Student: The target is a pentapeptide repeat-containing protein from the uncultured marine crenarchaeote HF4000_APKG2O16.

Its sequence is: MDKERFPDNYAVKKQKADLSGADLSGADLSGADLRGANLTNADLSGANLSGANLSNASLTRADLSNVSLTRADLSGANLFRANLRRANLYYADLTEANLTEANLNNTDLTDADLTDADLTKANLTYAKGLDQH

The starting minibinder, 94 residues long, is: SEEEELEKIKEEIKELIKEFAKKGKPSEEDKKKEAEKVKKILKKAKSKEMLKEIYRLFMKAITEALSKLKDPEEKEAVEALSKLAAKAYKELRQ

The predicted pose of the binder on its target:
């Protein structure tokens, strides 16, 4: 356990990661617990976030191009102006997500849950999986 | 504790996935029987928060299984569980 960064894991049980501006391109973050993380302006391009928990994370202006988010939990996440171009969101939970002005060009939204998501001004050109609604 | 119960549920989910994967290309009857098993696990939730956590455990376990499986028929069976878990979760969260 890294005591300089996280002195006692029990005492910081619900600590939210601050990864703003981080370069996480291509990273394998599958299944990661990133609940409430600050990923504002992070570069996650090409990363594997399949099955990750990103509920209530801030992803404002993050680069999520070509990311795998299959079965990820993005409920309540803030994706304002995020770049999700070519992202795979197959079975992702996007309930209550803020996707305003997000770039969802060429995304796979097949079977994603967009209940109460805000898609105002999002770019949905060539997105898959929206015609079932 | 709720954490201990969730850990037991996590192992139950992994075993369910493992056993269903062995069916290969599941029939509609296989999927119907499996949907009941999935629903029974989700019904162990004592709150809406716990229900969401069990659902998330399902999706995480499915993702882990798919990353390790090599046999296309086993992968197809496990991919079908995504639909069964999502449908059951949507029905129960109402």
């Amino acid at each position: 356990m890294d005591k300089e960064r996280f002195p006692d894991n029990y005492a910081v049980k619900k600590q939210k990661a601050d990864l703003s501006g981080a370069d996480l391109s291509g990273a394998d973050l599958s299944g990661a617990d990133l609940r409430g993380a600050n990923l504002t302006n992070a570069d996650l391009s090409g990363a594997n976030l399949s099955g990750a928990n990103l509920s209530n994370a801030s992803l404002t202006r993050a680069d999520l191009s070509n990311v795998s988010l299959t079965r990820a939990d993005l409920s309540g996440a803030n994706l304002f102006r995020a770049n999700l171009r070519r992202a795979n969101l197959y079975y992702a939970d996007l309930t209550e997500a803020n996707l305003t002005e997000a770039n969802l060009n060429n995304t796979d939204l097949t079977d994603a849950d967009l209940t109460d998501a805000d898609l105002t001004k999002a770019n949905l050109t060539y997105a898959k999986g929206l015609d079932q609604h | 504790s709720e954490e201990e119960e969730l850990e037991k549920i996590k192992e139950e989910i992994k075993e369910l996935i493992k056993e269903f994967a062995k069916k290969g290309k599941p029939s509609e009857e296989d999927k119907k029987k499996e949907a009941e098993k999935v629903k029974k696990i989700l019904k162990k939730a004592k709150s809406k928060e716990m229900l969401k956590e069990i659902y998330r455990l399902f999706m995480k376990a499915i993702t882990e299984a798919l990353s390790k499986l090599k046999d296309p028929e086993e992968k197809e069976a496990v991919e079908a569980l995504s639909k069964l878990a999502a449908k059951a979760y949507k029905e129960l969260r109402q």

What is the site like?

Tutor: It is a surface of neighbouring loops, mixing aspartates and arginines with tyrosine and small residues. The binder's third and fourth helices lie against it. All structures and binding effects here are computed rather than measured, each verdict reflecting how a structure predictor rates the interface.

Student: The first candidate combines E53W in helix 3 with R93P in helix 4. How does it fare?

Tutor: It is a poorer predicted binder than the start, our baseline. Binder Glu53 grazes target Arg35, and binder Arg93 forms a salt bridge with target Asp113, but the candidate cannot be placed reliably. Proline removes that charge and may disturb the helix, though neither substitution can be blamed alone.

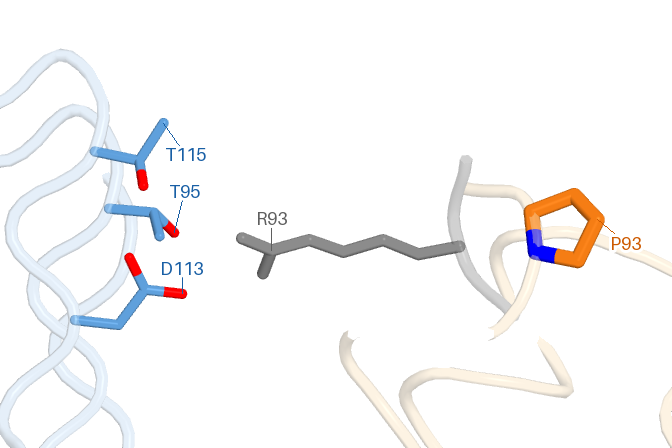
R93P overlaid on the baseline pose near target Thr95, Asp113 and Thr115, with the old side chain gray, the new one orange and target residues blue. Throughout, dashed lines are the polar contacts of just the one model drawn; a bond that most other predictions lack is treated as absent in the text.

Student: What about R56W, in helix 3?

Tutor: It underperforms in silico. Binder Arg56 rests against target Asn53 and Asp73, close to the like charge of Arg35. Tryptophan would remove that repulsion, yet no dependable binding arrangement emerges.

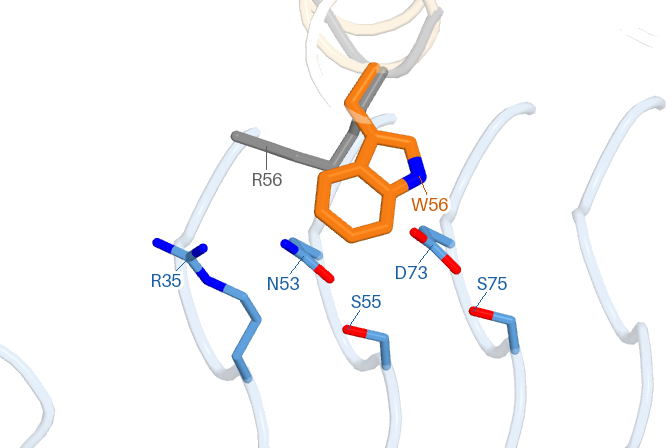
R56W overlaid on the baseline pose near target Arg35, Asn53 and Asp73.

Student: And A86I, in helix 4?

Tutor: The modelled interaction gets weaker. Binder Ala86 sits against target Tyr91, and with isoleucine the docking becomes uncertain. A larger, branched side chain may fit poorly there.

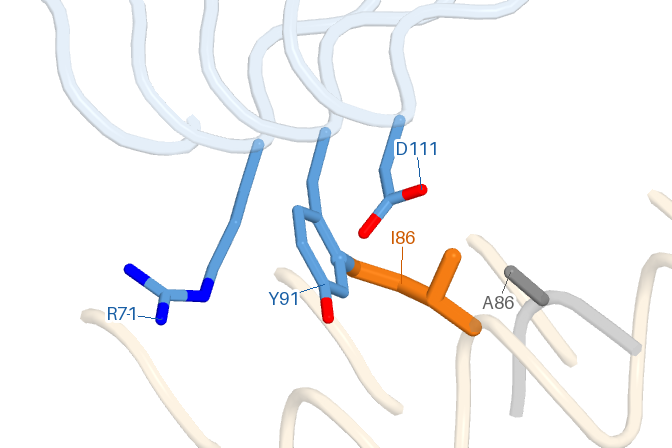
A86I with target Arg71, Tyr91 and Asp111.

Student: What does T63L do in helix 3?

Tutor: It gives a poorer predicted binder. Binder Thr63 lies against target Ser50 and Gly51, while the candidate has no trustworthy placement. Leucine may be too bulky and nonpolar for so close an approach to the loop backbone.

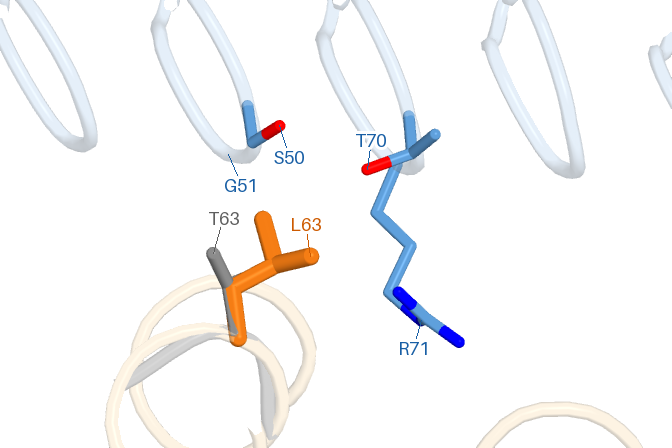
T63L overlaid on the baseline pose near target Ser50, Gly51 and Arg71.

Student: How about E53A?

Tutor: This candidate underperforms in silico. Binder Glu53 only brushes target Arg35, yet alanine leaves the complex ill defined. Opposite charges attract even without close contact, so the missing carboxylate may matter in both substitutions at this position.

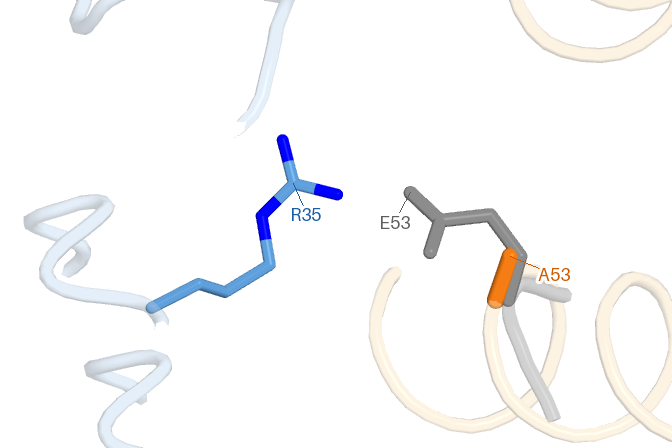
E53A with target Arg35.

Student: What happens with M59G, also in helix 3?

Tutor: The modelled interaction weakens. Binder Met59 lies against target Arg71 and Tyr91, and with glycine there is no convincing bound pose. Losing the side chain probably costs both packing and helix stability.

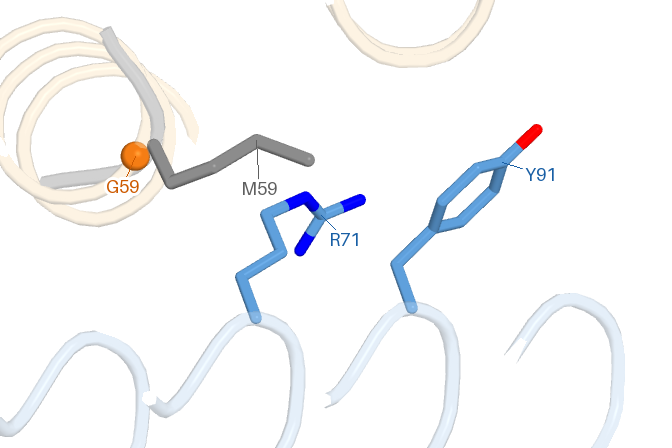
M59G overlaid on the baseline pose near target Arg71 and Tyr91.

Student: And A86K?

Tutor: It is a poorer predicted binder. The alanine's contact with target Tyr91 gives way to an unreliable placement, despite nearby target aspartates that might attract lysine. As with isoleucine, size may be the trouble.

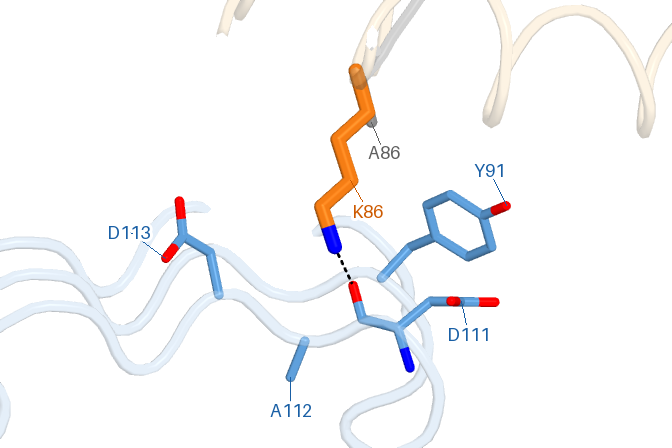
A86K with target Tyr91, Asp111 and Asp113.

Student: How does K83Y, in helix 4, compare?

Tutor: It underperforms the baseline in silico. Binder Lys83 only skims target Tyr91. Two tyrosines could stack in principle, but the candidate's position is too uncertain to show any pairing or explain the loss.

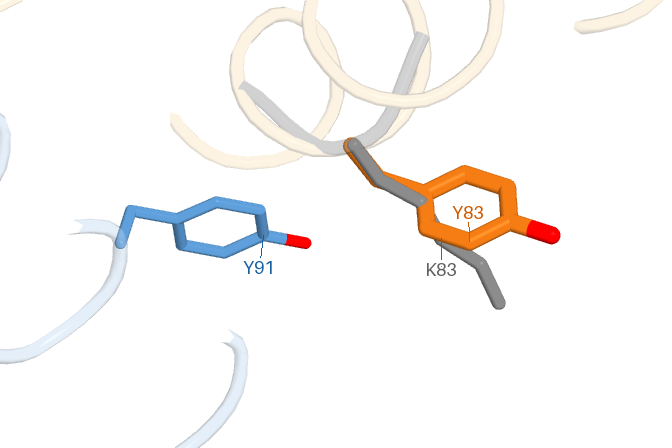
K83Y with target Tyr91.

Student: What about I62K, in helix 3?

Tutor: The modelled interaction gets weaker. Binder Ile62 leans on target Arg71, and the lysine version finds no settled pose. Putting a positive charge beside that arginine is a plausible cause.

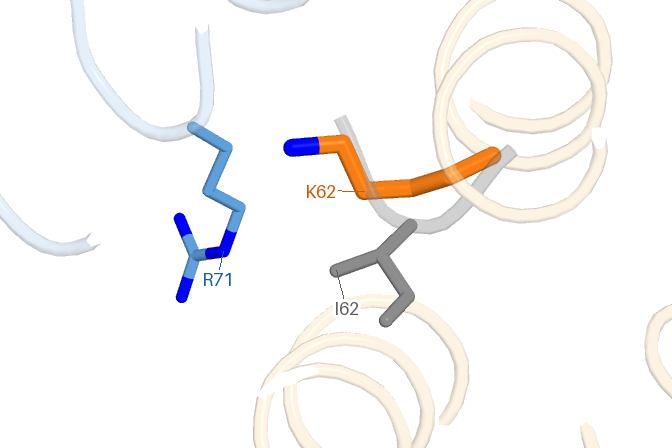
I62K with target Arg71.

Student: And K60N, on the same helix?

Tutor: Predicted binding is about the same. Binder Lys60 rests on target Gly31, whereas asparagine hydrogen-bonds to the backbone of target Gly51. One contact seems to offset the other, and the starting design remains the baseline.

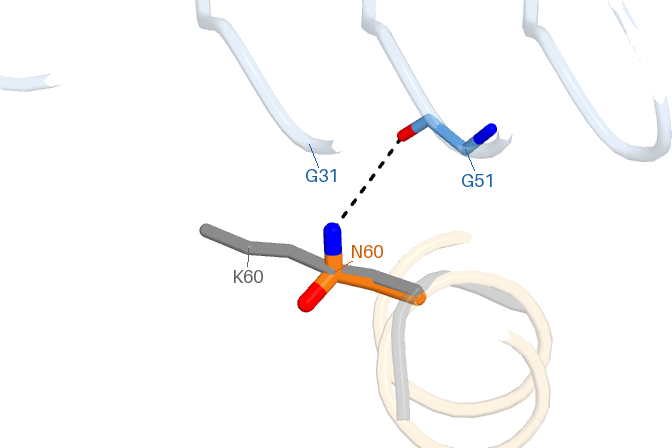
K60N with target Gly31 and Gly51.

Student: What comes of Y55K and R56W together, in helix 3?

Tutor: The pair outperforms in silico and becomes the baseline. Binder Tyr55 has no consistent target contact, but Lys55 forms a salt bridge with target Asp93. Replacing Arg56 removes the like charge near target Arg35, and Trp56 lies on target Asp33 and Asn53 while hydrogen-bonding to the Gly51 backbone.

Elsewhere, binder Lys83 settles against target Tyr91, binder Lys52 loses its salt bridges to target Asp73 and Asp93, and binder Thr63 leaves target Gly51. Since R56W alone underperforms, Lys55 may anchor an arrangement that accommodates the ring.

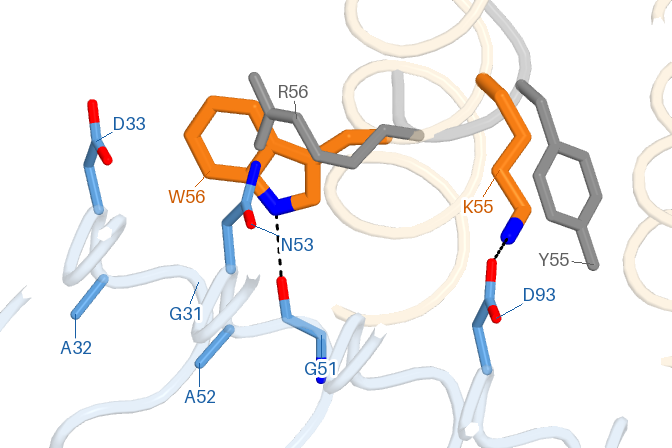
Y55K and R56W with target Asp33, Gly51, Asn53 and Asp93.

Student: What does K31V do, over in helix 2?

Tutor: It makes a better predicted binder and joins the baseline. Neither lysine nor valine at this binder position keeps in touch with the target, so the contacts do not explain the gain.

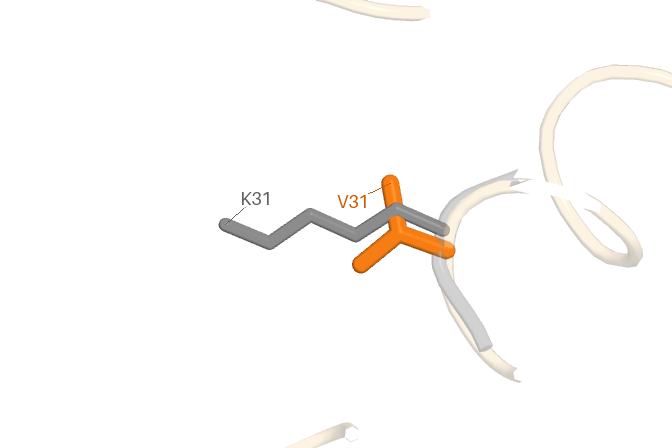
K31V, with no target residue near enough to be drawn.

Student: And L66A, in helix 3?

Tutor: The modelled interaction is essentially unchanged, so the baseline keeps Leu66. Its faint contact with target Arg71 disappears with alanine, as does a salt bridge that binder Glu79 now makes to the same arginine. Neither appears decisive here.

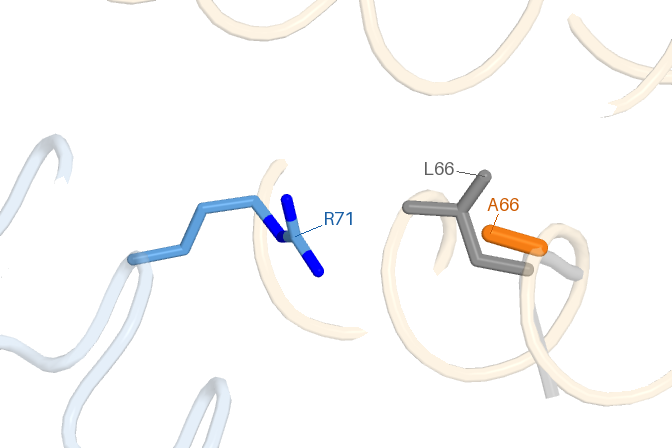
L66A with target Arg71.

Student: How does S82T, in helix 4, fare?

Tutor: The modelled interaction gets much stronger, and this candidate is the new baseline. Binder Ser82 and Thr82 both sit against target Arg71 and Tyr91. Threonine's extra methyl group may fill that space more snugly, but the unchanged partners leave the size of the gain unexplained.

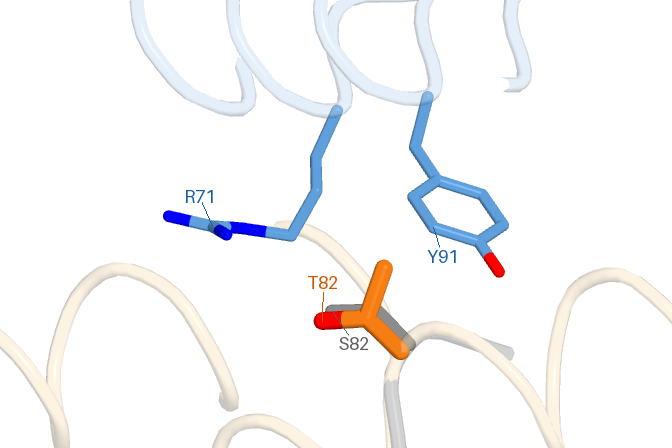
S82T with target Arg71 and Tyr91.

Student: What about K83E combined with A86I?

Tutor: That candidate underperforms in silico. Binder Lys83 lies against target Tyr91, but Glu83 hardly reaches it, while Ile86 touches the ring as alanine does. Binder Lys52 gains a salt bridge to target Asp73. At target Asp113, binder Lys90 trades packing for a salt bridge and binder Arg93 loses its own. A poorer fit around the tyrosine could be responsible, though the two substitutions cannot be separated.

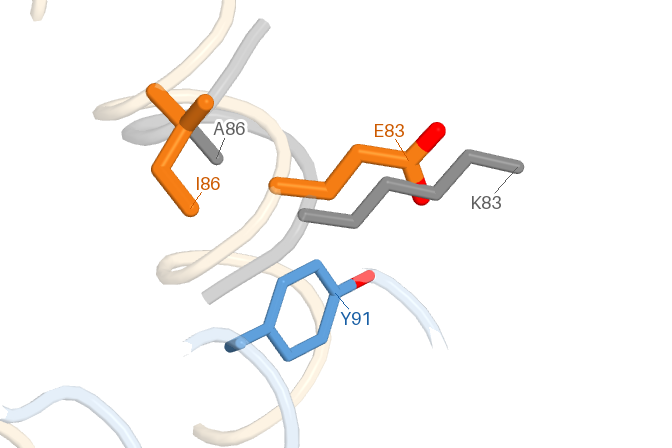
K83E and A86I with target Tyr91.

Student: And K83W?

Tutor: It is a far poorer predicted binder. Tryptophan rests on target Tyr91 just as the lysine does, so the contacts give no clear reason. Every candidate replacing Lys83 loses ground, suggesting that its charge or flexibility is useful.

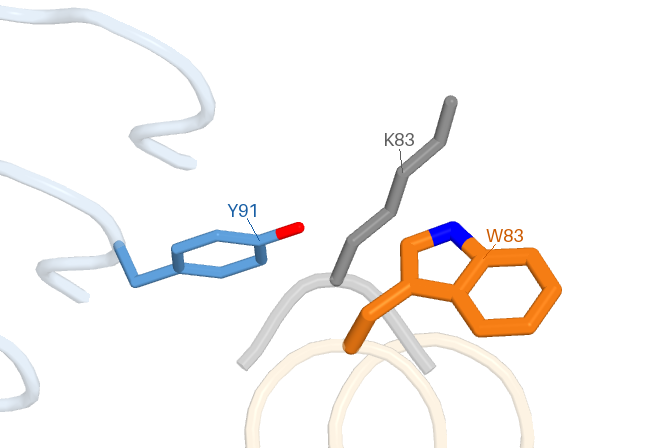
K83W with target Tyr91.

Student: What happens with W56R, restoring the original residue?

Tutor: The modelled interaction gets weaker. Binder Arg56 keeps contact with target Asn53, forms a salt bridge with Asp73 and hydrogen-bonds to Ser55. Binder Lys52 also regains target Asp93, and binder Thr63 regains target Gly51. However, tryptophan's contacts with target Asp33 and the Gly51 backbone go, and positive charge returns beside target Arg35. With Lys55 present, those costs apparently outweigh the gains, so Trp56 stays.

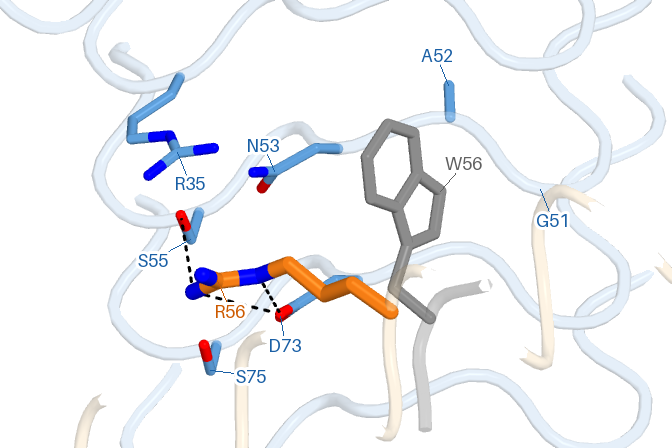
W56R with target Arg35, Gly51, Asn53, Ser55 and Asp73.

Student: And M59E?

Tutor: It underperforms by a wide margin in silico. Both side chains lie against target Arg71, but glutamate makes no salt bridge with it, although binder Lys52 gains one with target Asp73. Together with the glycine result, this suggests that binder position 59 needs nonpolar bulk.

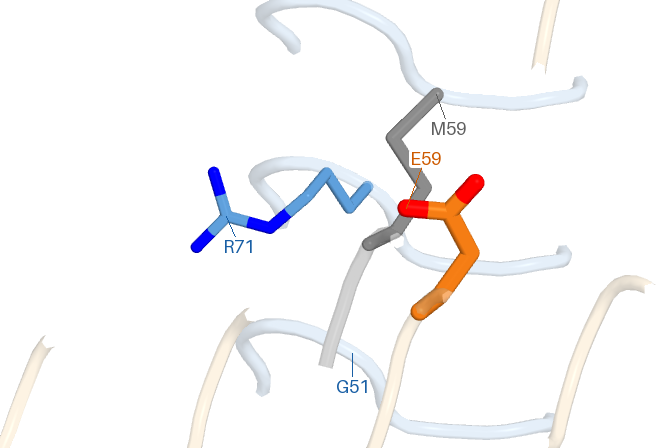
M59E with target Gly51 and Arg71.

Student: Which design comes out best overall?

Tutor: The baseline carrying K31V, Y55K, R56W and S82T. It is a far better predicted binder than the start, with a confidently modelled interface.

Its sequence is: SEEEELEKIKEEIKELIKEFAKKGKPSEEDVKKEAEKVKKILKKAKSKEMLKEIKWLFMKAITEALSKLKDPEEKEAVEALTKLAAKAYKELRQ

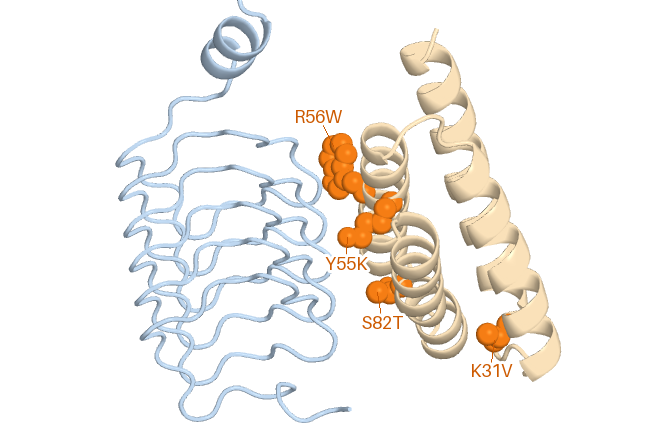
The final complex, with the target pale blue, the binder pale orange and side chains that differ from the start as orange spheres.

Student: So what does this target want from a binder?

Tutor: The predictions favor close packing around target Arg71 and Tyr91, supplied by the binder's nonpolar Met59, compact Thr82, flexible Lys83 and small Ala86. They favor binder Trp56 over target Asp33, Gly51 and Asn53 when binder Lys55 is there to pair with target Asp93. Small, polar Thr63 on the binder suits target Ser50 and Arg71.

Complementary charges complete the modelled interface, with binder Glu53, Glu79 and Arg93 meeting target Arg35, Arg71 and Asp113 respectively, though the Glu79 bridge seems dispensable. Binder Val31 is favored for reasons the contacts do not reveal.

On the binder, the predictions argue against aromatic rings at 83, larger side chains at 63 and 86, lysine at 62, glycine or glutamate at 59, and removing the acid at 53.